Engineer: The target is ferrous iron transport protein A from Peptoniphilus.

Target sequence: MLSLIMAPLNINFKVFKVKSLRNSDVTESHLANLGFVKGAIIKVISENDGNLIVSIKDARVAIGKDIAKKILVEEM

Starting minibinder: SAPAAAARLLERVVDLAVRKYPLSSRSQRVRMEEFLAGGDDEPTAEEIVSISKAIVKYYGDPELRRALDEFLARQ

In silico complex, binder last:
Amino acid sequence: MLSLIMAPLNINFKVFKVKSLRNSDVTESHLANLGFVKGAIIKVISENDGNLIVSIKDARVAIGKDIAKKILVEEM
Amino acid sequence: SAPAAAARLLERVVDLAVRKYPLSSRSQRVRMEEFLAGGDDEPTAEEIVSISKAIVKYYGDPELRRALDEFLARQ
Repeated sequence: MLSLIMAPLNINFKVFKVKSLRNSDVTESHLANLGFVKGAIIKVISENDGNLIVSIKDARVAIGKDIAKKILVEEM
Repeated sequence: SAPAAAARLLERVVDLAVRKYPLSSRSQRVRMEEFLAGGDDEPTAEEIVSISKAIVKYYGDPELRRALDEFLARQ
């Protein structure tokens, strides 16, 4: 199990959970609506200036490093 | 301390990965530094070791595996 911020690029992982976002501009429900829920397949496409571009469901979503720290994933 | 020892393991594993697998490990050192900085979410030694294990498993490389095994032998 690892934080998404540490995930090797272009490898599929499975979302395990999203940690508390107390100090974030983004809510847990907002992330869930984007597809960040337990069991979802996620892949980090690239990193740019502190942001990760991730593929989740059928979408590419940019998330900040603070958010990426809070997303825990597990190997498939 | 246990977190400091675990952080050295992760640094060693990431350094090896960056040297041997530069494409798939791109930016991983910078992201590791951000992860270890922590803030109010500072990682535990257990979390750091778990991440190190996942990285070693993903790359499947004997040198990374040896670094992990040496750390675990000291625990």

Analyst: All structures and outcomes here are computed predictions, not measurements.

Engineer: The first design is Glu34Asp+Asp40Leu+Asp41Leu. Binder Glu34, in helix 2, forms salt bridges with target Lys65 and Lys69. In the following loop, Asp40 grazes target Asn23, and Asp41 pairs with target Lys19 and Lys70. Is this at least as good as the start?

Analyst: No, it is predicted to fall short. No reliable binding pose emerges. Shortening one acid and removing two probably weakens the pairing with the target's lysines, though no single mutation can be blamed.

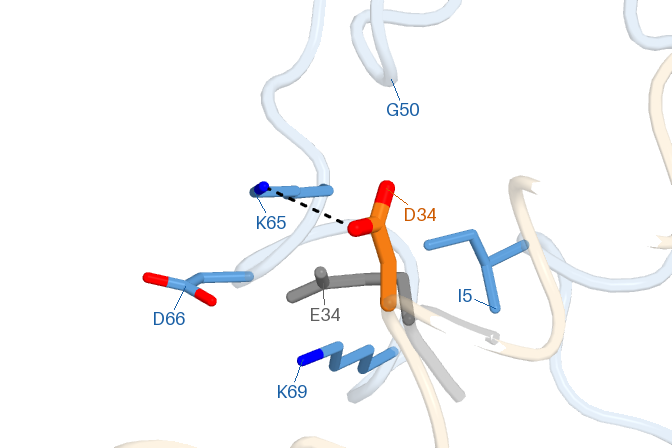
Glu34Asp near target Lys65, Asp66 and Lys69, with the old side chain gray, the new one orange and target residues blue. Here and below, any dashes link polar atoms that lie close in one sampled model; a bond that most other predictions lack is treated as absent in the text.

Engineer: Binder Val30, in helix 2, has no steady contact with the target. Would Val30Arg be worth keeping?

Analyst: Not especially; predicted binding barely changes, so the start remains the incumbent. Arg30 forms a salt bridge with target Glu47, which may only just repay the cost of taking water away from both charges.

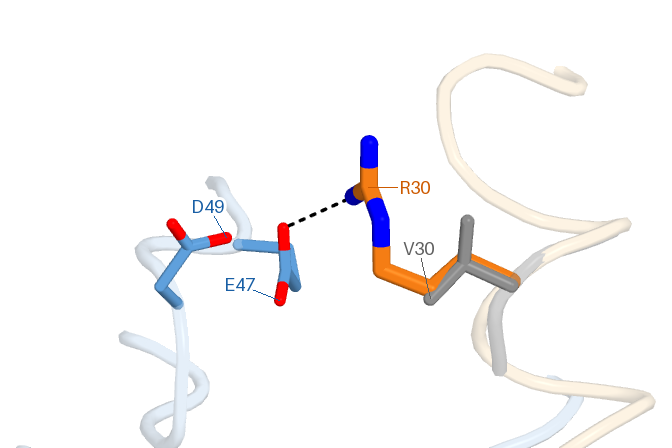
Val30Arg beside target Glu47 and Asp49.

Engineer: Binder Lys57, in helix 3, just brushes target Glu75. Does Lys57Leu improve binding, or is it a liability?

Analyst: It's a predicted liability. The binder can no longer be placed with confidence. So faint a contact hardly explains that, although the lysine may supply some longer-range attraction.

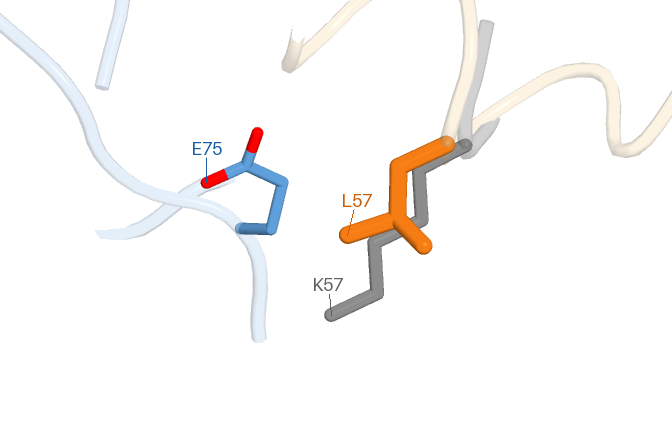
Lys57Leu with target Glu75.

Engineer: Binder Met32, in helix 2, rests against target Met6. Say we engineer in Met32Ala. Gain, loss, or no real change?

Analyst: A predicted loss. The pose becomes uncertain, and alanine is probably too short to cover the hydrophobic side chain of Met6.

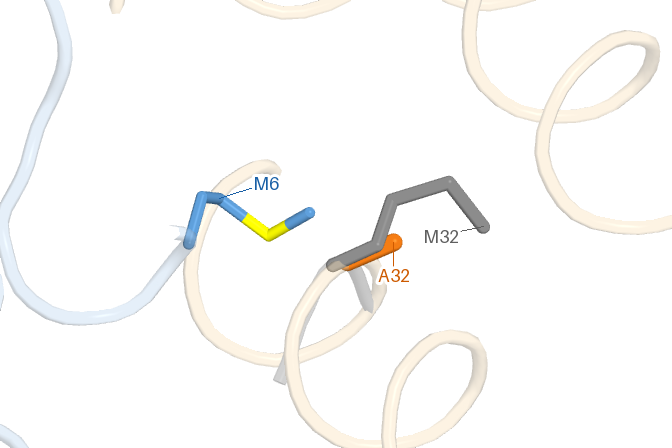
Met32Ala next to target Met6.

Engineer: Binder Ala54, in helix 3, lightly touches target Met1, Leu2 and Glu75. I need a binder at least as good as the incumbent. Does Ala54Leu clear that bar?

Analyst: Yes, it matches it in the predictions, but the incumbent stays. Leu54 packs against target Leu2, Pro8, Phe13 and Glu75, while binder Ser24 and Ser50 lose their hydrogen bonds to the backbone of target Leu9 and Met1, respectively. The gains and losses plausibly cancel.

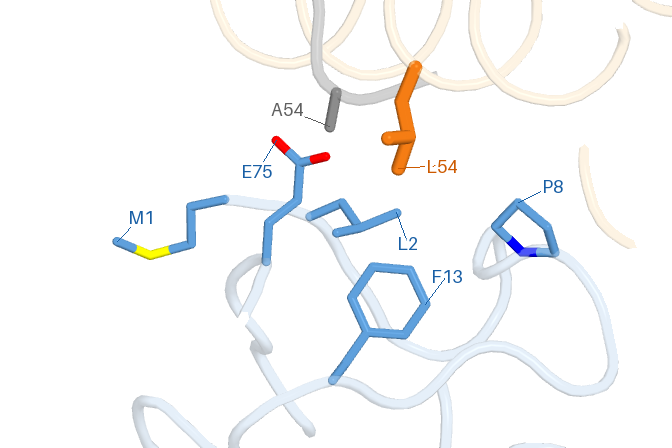
Ala54Leu among target Met1, Leu2, Pro8, Phe13 and Glu75.

Engineer: Binder Arg31, in helix 2, lies against target Ile5 and hydrogen-bonds to the backbone of Ile5 and Ala7. If we adopt Arg31Val, is it worth keeping?

Analyst: No, predicted binding declines with it. There is no dependable pose to inspect, but valine has neither arginine's reach nor its side-chain hydrogen-bond donors, which this stretch of target backbone seems to need.

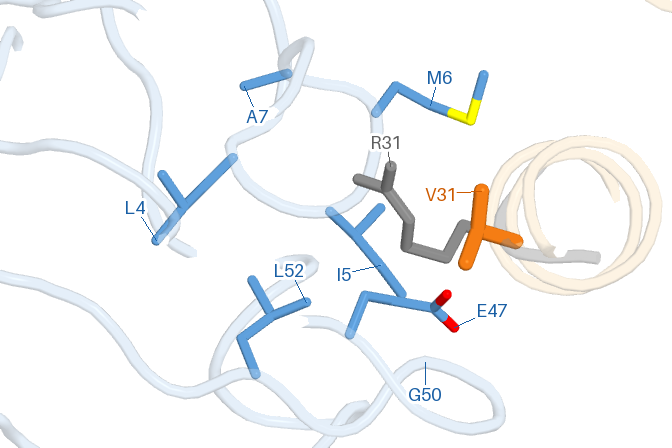
Arg31Val with target Ile5, Met6, Ala7 and neighboring residues.

Engineer: Next is Val30Arg+Ser50Ala+Tyr58Lys. Binder Val30 has no steady partner. In helix 3, Ser50 hydrogen-bonds to the backbone of target Met1, and Tyr58 lies on target Pro8 and Ile11. Does the combination improve binding, or is it a liability?

Analyst: It improves predicted binding, and all three mutations carry forward. Lys58 keeps the tyrosine's packing partners and adds a hydrogen bond to the backbone of target Leu9. Arg30 pairs with target Glu47 but sits near the like charge of target Lys65, and Ala50 only grazes Met1.

Elsewhere, binder Ala54 settles onto Pro8, while binder Ser24 loses its bond to Leu9 and binder Glu47 its salt bridge with target Lys19. Val30Arg alone is neutral, so the benefit likely involves the other mutations, but neither is isolated.

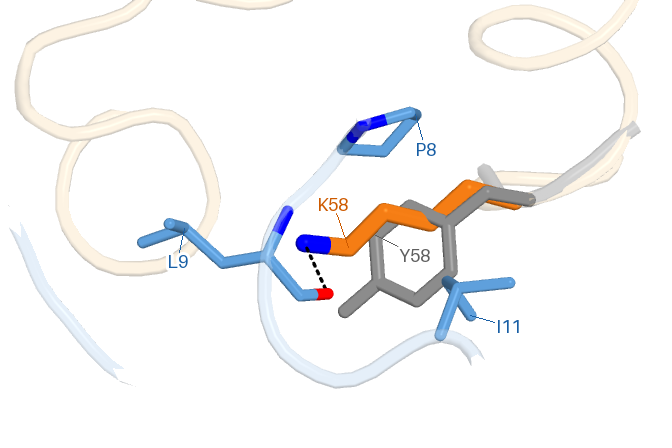
Tyr58Lys with target Pro8, Leu9 and Ile11, the old binder laid onto the new pose.

Engineer: Binder Ala50 now scarcely reaches target Met1. With Ala50Tyr, is it gain, loss, or no real change?

Analyst: A large predicted loss. No convincing pose remains. Both serine and alanine are tolerated here, which suggests too little room for an aromatic ring.

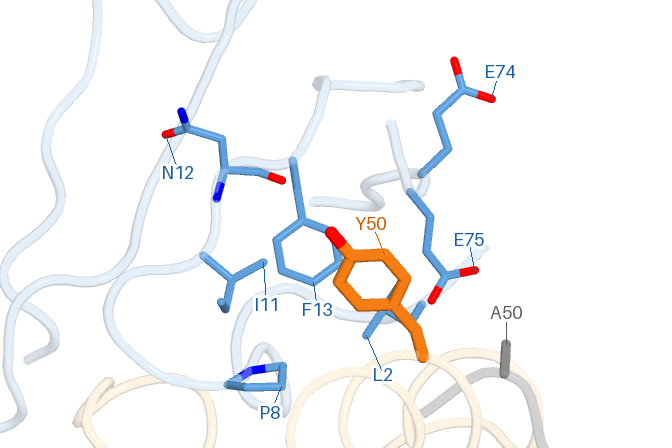
Ala50Tyr laid onto the earlier design's pose, near target Leu2, Pro8, Phe13 and Glu75.

Engineer: In binder helix 2, Ser27 touches target Glu47, Arg31 bonds to the backbone of target Ile5 and Ala7, and Met32 meets target Met6. Does Ser27Asp+Arg31Ala+Met32Leu at least equal the incumbent?

Analyst: No, it is predicted to fall far short. The complex has no trustworthy arrangement. Losing Arg31 is a reasonable suspect, given Arg31Val, but this design cannot separate the three effects.

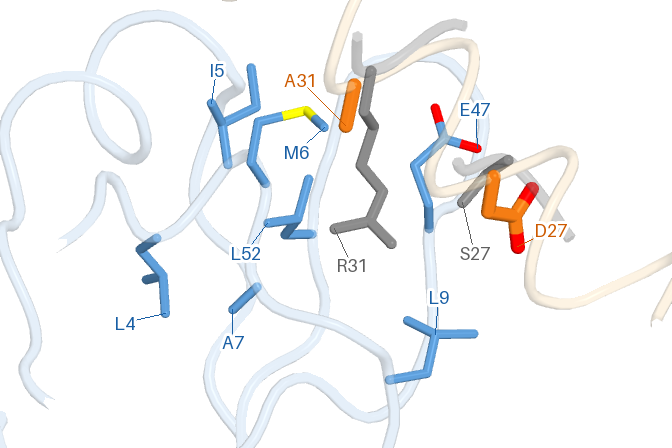
Arg31Ala and Ser27Asp laid onto the earlier design's pose, near target Ile5, Ala7 and Glu47.

Engineer: The binder's own Glu47, in helix 3, makes glancing contact with target Met1 and Leu72. Would Glu47Asn be worth adopting?

Analyst: No, predicted binding declines sharply. The pose is unresolved, and those light contacts don't explain so large a drop. The glutamate's charge may matter, or its hydrogen bond to the backbone of target Ser3 in the incumbent.

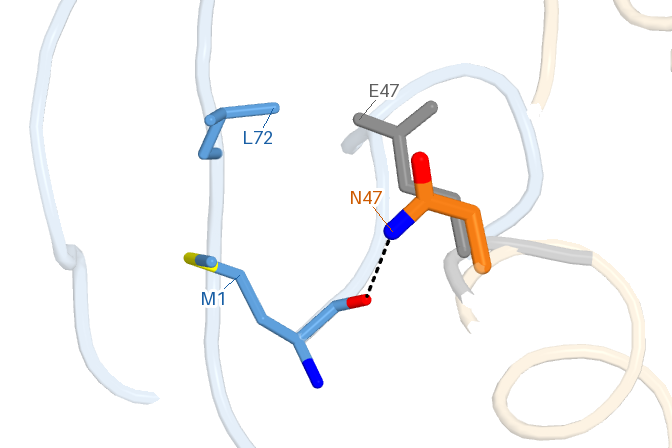
Binder Glu47Asn beside target Met1 and Leu72.

Engineer: Binder Gln28, in helix 2, hydrogen-bonds to the backbone of target Met6. Is Gln28Leu an improvement or a liability?

Analyst: A liability, as modelled. Leu28 only skims Met6, and its nonpolar side chain cannot make that hydrogen bond, which probably accounts for the decline.

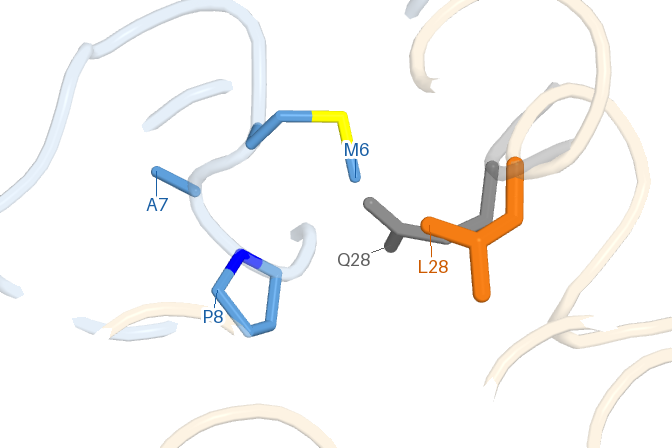
Gln28Leu alongside target Met6, Ala7 and Pro8.

Engineer: Binder Arg30 pairs with target Glu47 and lies close to target Lys65. Say we put in Arg30Trp. Gain, loss, or no real change?

Analyst: A predicted gain, making this the incumbent. Trp30 lies against target Glu47 and Gly50. Glycine leaves room for a broad ring, and the repulsion from Lys65 is gone. Since valine and arginine fare alike, covering this surface seems more useful than forming a salt bridge.

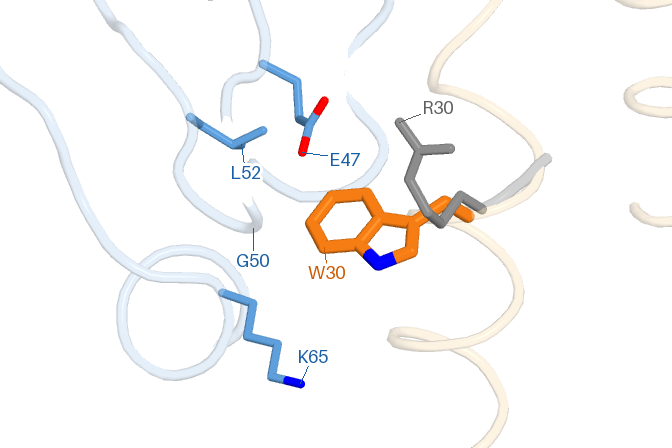
Arg30Trp with target Glu47, Gly50, Leu52 and Lys65.

Engineer: Binder Ile51, in helix 3, packs against target Leu2 and Met6. I need to at least match the incumbent. Does Ile51Ser clear that bar?

Analyst: Yes, it is predicted to surpass it by far, and becomes the incumbent. Ser51 keeps contact with Met6 alone. Binder Arg26 gains a salt bridge and Ser27 a hydrogen bond, both with target Glu47, and Trp30 reaches target Leu52.

In exchange, binder Gln28 loses its packing on Met6, Glu34 its salt bridge with target Lys69, and binder Glu47 its bond to target Ser3. The smaller side chain may let the binder shift so that helix 2 sits better.

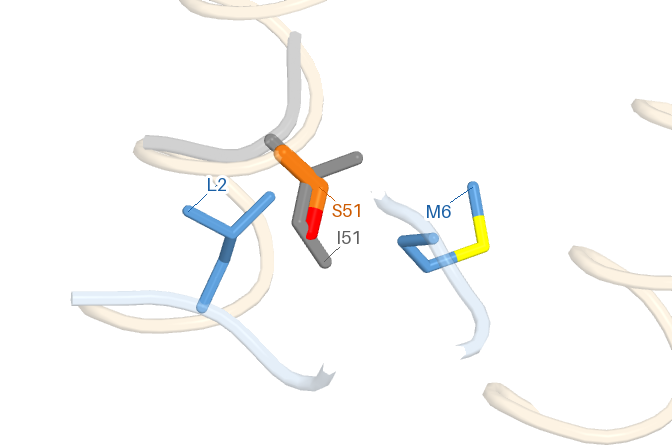
Ile51Ser beside target Leu2 and Met6.

Engineer: Binder Lys58 lies across target Pro8 and Ile11 and bonds to the backbone of target Leu9. Would Lys58Gln be worth keeping?

Analyst: No, computed binding falls steeply. Gln58 retains only Pro8. Binder Arg26 and Ser27 also lose their polar links to target Glu47, and Gln28 its hydrogen bond to target Met6. Glutamine may be too short to span a patch that both tyrosine and lysine cover.

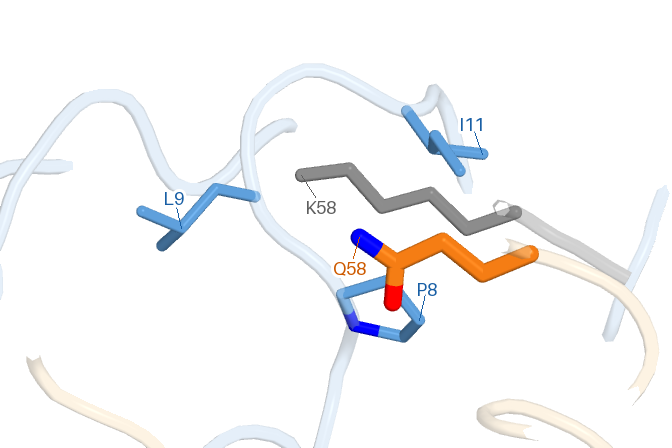
Lys58Gln with target Pro8, Leu9 and Ile11.

Engineer: Binder Phe35, in helix 2, covers target Ser3, Ile5 and Met6. Does Phe35Val improve binding, or is it a liability?

Analyst: It's a major predicted liability. Val35 still meets Ile5 and Met6 but misses Ser3, while binder Trp30 loses target Leu52 and Lys58 loses target Ile11. Binder Glu34 picks up target Ile5 and Lys69 but approaches the like charge of Asp66. Valine probably cannot fill the space the ring occupies.

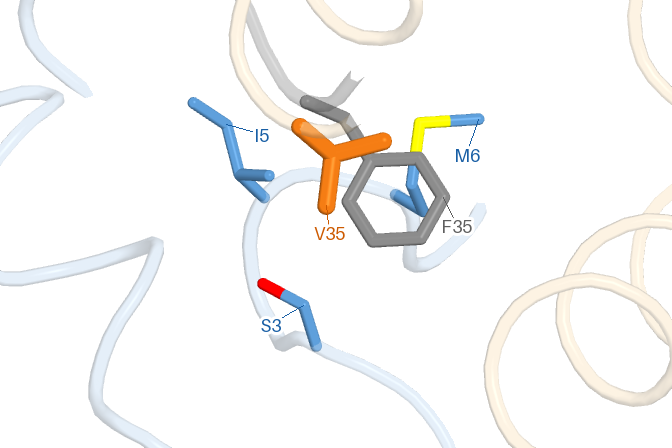
Phe35Val against target Ser3, Ile5 and Met6.

Engineer: Binder Arg26, in helix 2, has a salt bridge with target Glu47. Say we introduce Arg26Val. Gain, loss, or no real change?

Analyst: No real change is predicted, so Arg26 stays. Val26 brushes target Leu9. The salt bridge disappears, along with binder Ser27's hydrogen bond to the same glutamate and Trp30's contact with target Leu52, suggesting that these add little.

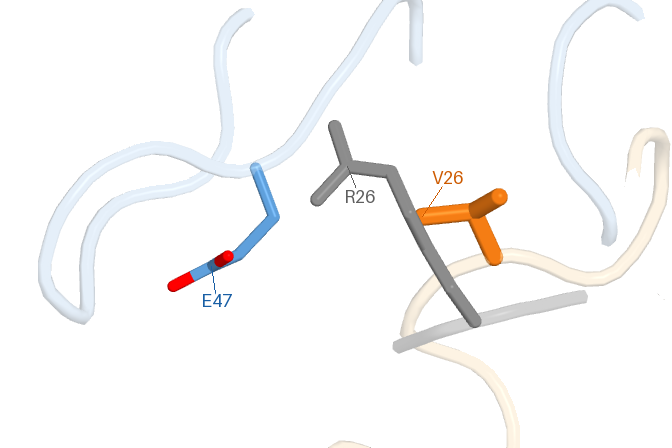
Arg26Val near target Glu47.

Engineer: Binder Ser27 touches and hydrogen-bonds to target Glu47. Is Ser27Asp at least as good as the incumbent?

Analyst: Yes, it is a predicted match, though it isn't carried forward. Asp27 still touches that glutamate, without the hydrogen bond. Binder Arg26 loses its salt bridge and Trp30 its contact with target Leu52, but Gln28 gains packing on target Met6 and Arg31 a bond to the backbone of target Leu4, perhaps compensating. This hints that Ser27Asp+Arg31Ala+Met32Leu suffers from its other mutations, although the surrounding sequence differs.

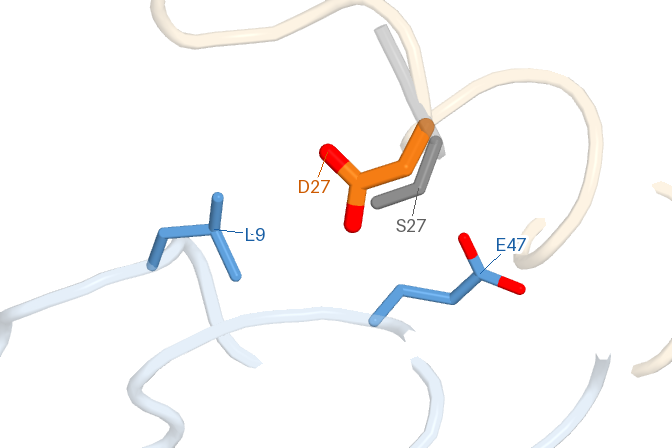
Ser27Asp with target Leu9 and Glu47.

Engineer: Binder Leu10 reaches from helix 1 to rest on target Met6. If we adopt Leu10Phe, is it worth keeping?

Analyst: No, predicted binding drops greatly. Phe10 still contacts Met6 and binder Glu34 gains target Ile5, but Gln28 loses its bond to the Met6 backbone, Arg26 its salt bridge, and Trp30 its contact with target Leu52. The bulkier ring may nudge helix 2 out of position.

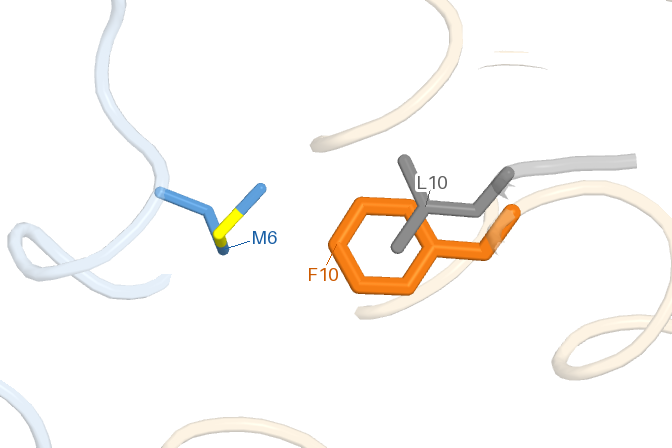
Leu10Phe next to target Met6.

Engineer: Which design is best overall?

Analyst: The one carrying Val30Trp+Ser50Ala+Ile51Ser+Tyr58Lys relative to the start. It is predicted to bind far better than the start, with a confidently modelled interface.

Its sequence: SAPAAAARLLERVVDLAVRKYPLSSRSQRWRMEEFLAGGDDEPTAEEIVASSKAIVKKYGDPELRRALDEFLARQ

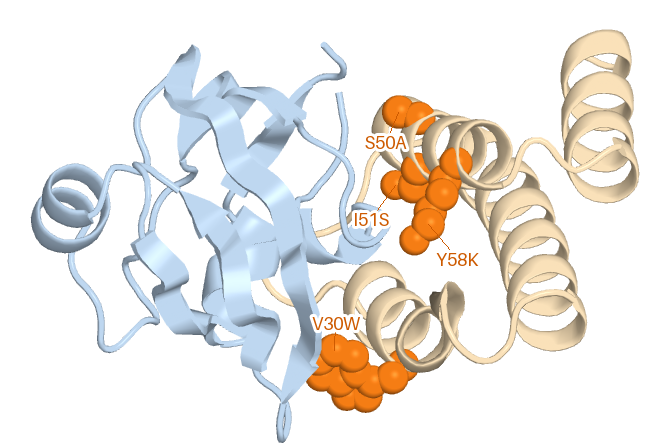
The whole final complex, with the target pale blue, the binder pale orange and side chains that differ from the start as orange spheres.

Engineer: What does this target want from a binder?

Analyst: The predictions favor a snug hydrophobic fit around target Met6, supplied by binder Leu10, Met32 and Phe35, with a small serine at 51. They also favor long polar side chains that bond to the target backbone between Ile5 and Leu9: binder Gln28, Arg31 and Lys58, the last also spanning target Pro8 and Ile11. Binder position 30 does best with a broad aromatic ring over target Gly50.

The acids at binder 34 and 41 face target lysines and appear worth retaining, though the evidence comes from a combined mutation. Binder Glu47 and Lys57 also matter where tested, for less clear reasons, whereas positions 26, 27 and 54 tolerate the replacements tried. The predictions argue against aromatic bulk at binder 10 or 50, shorter side chains at 31, 32, 35 or 58, and a nonpolar replacement at 28.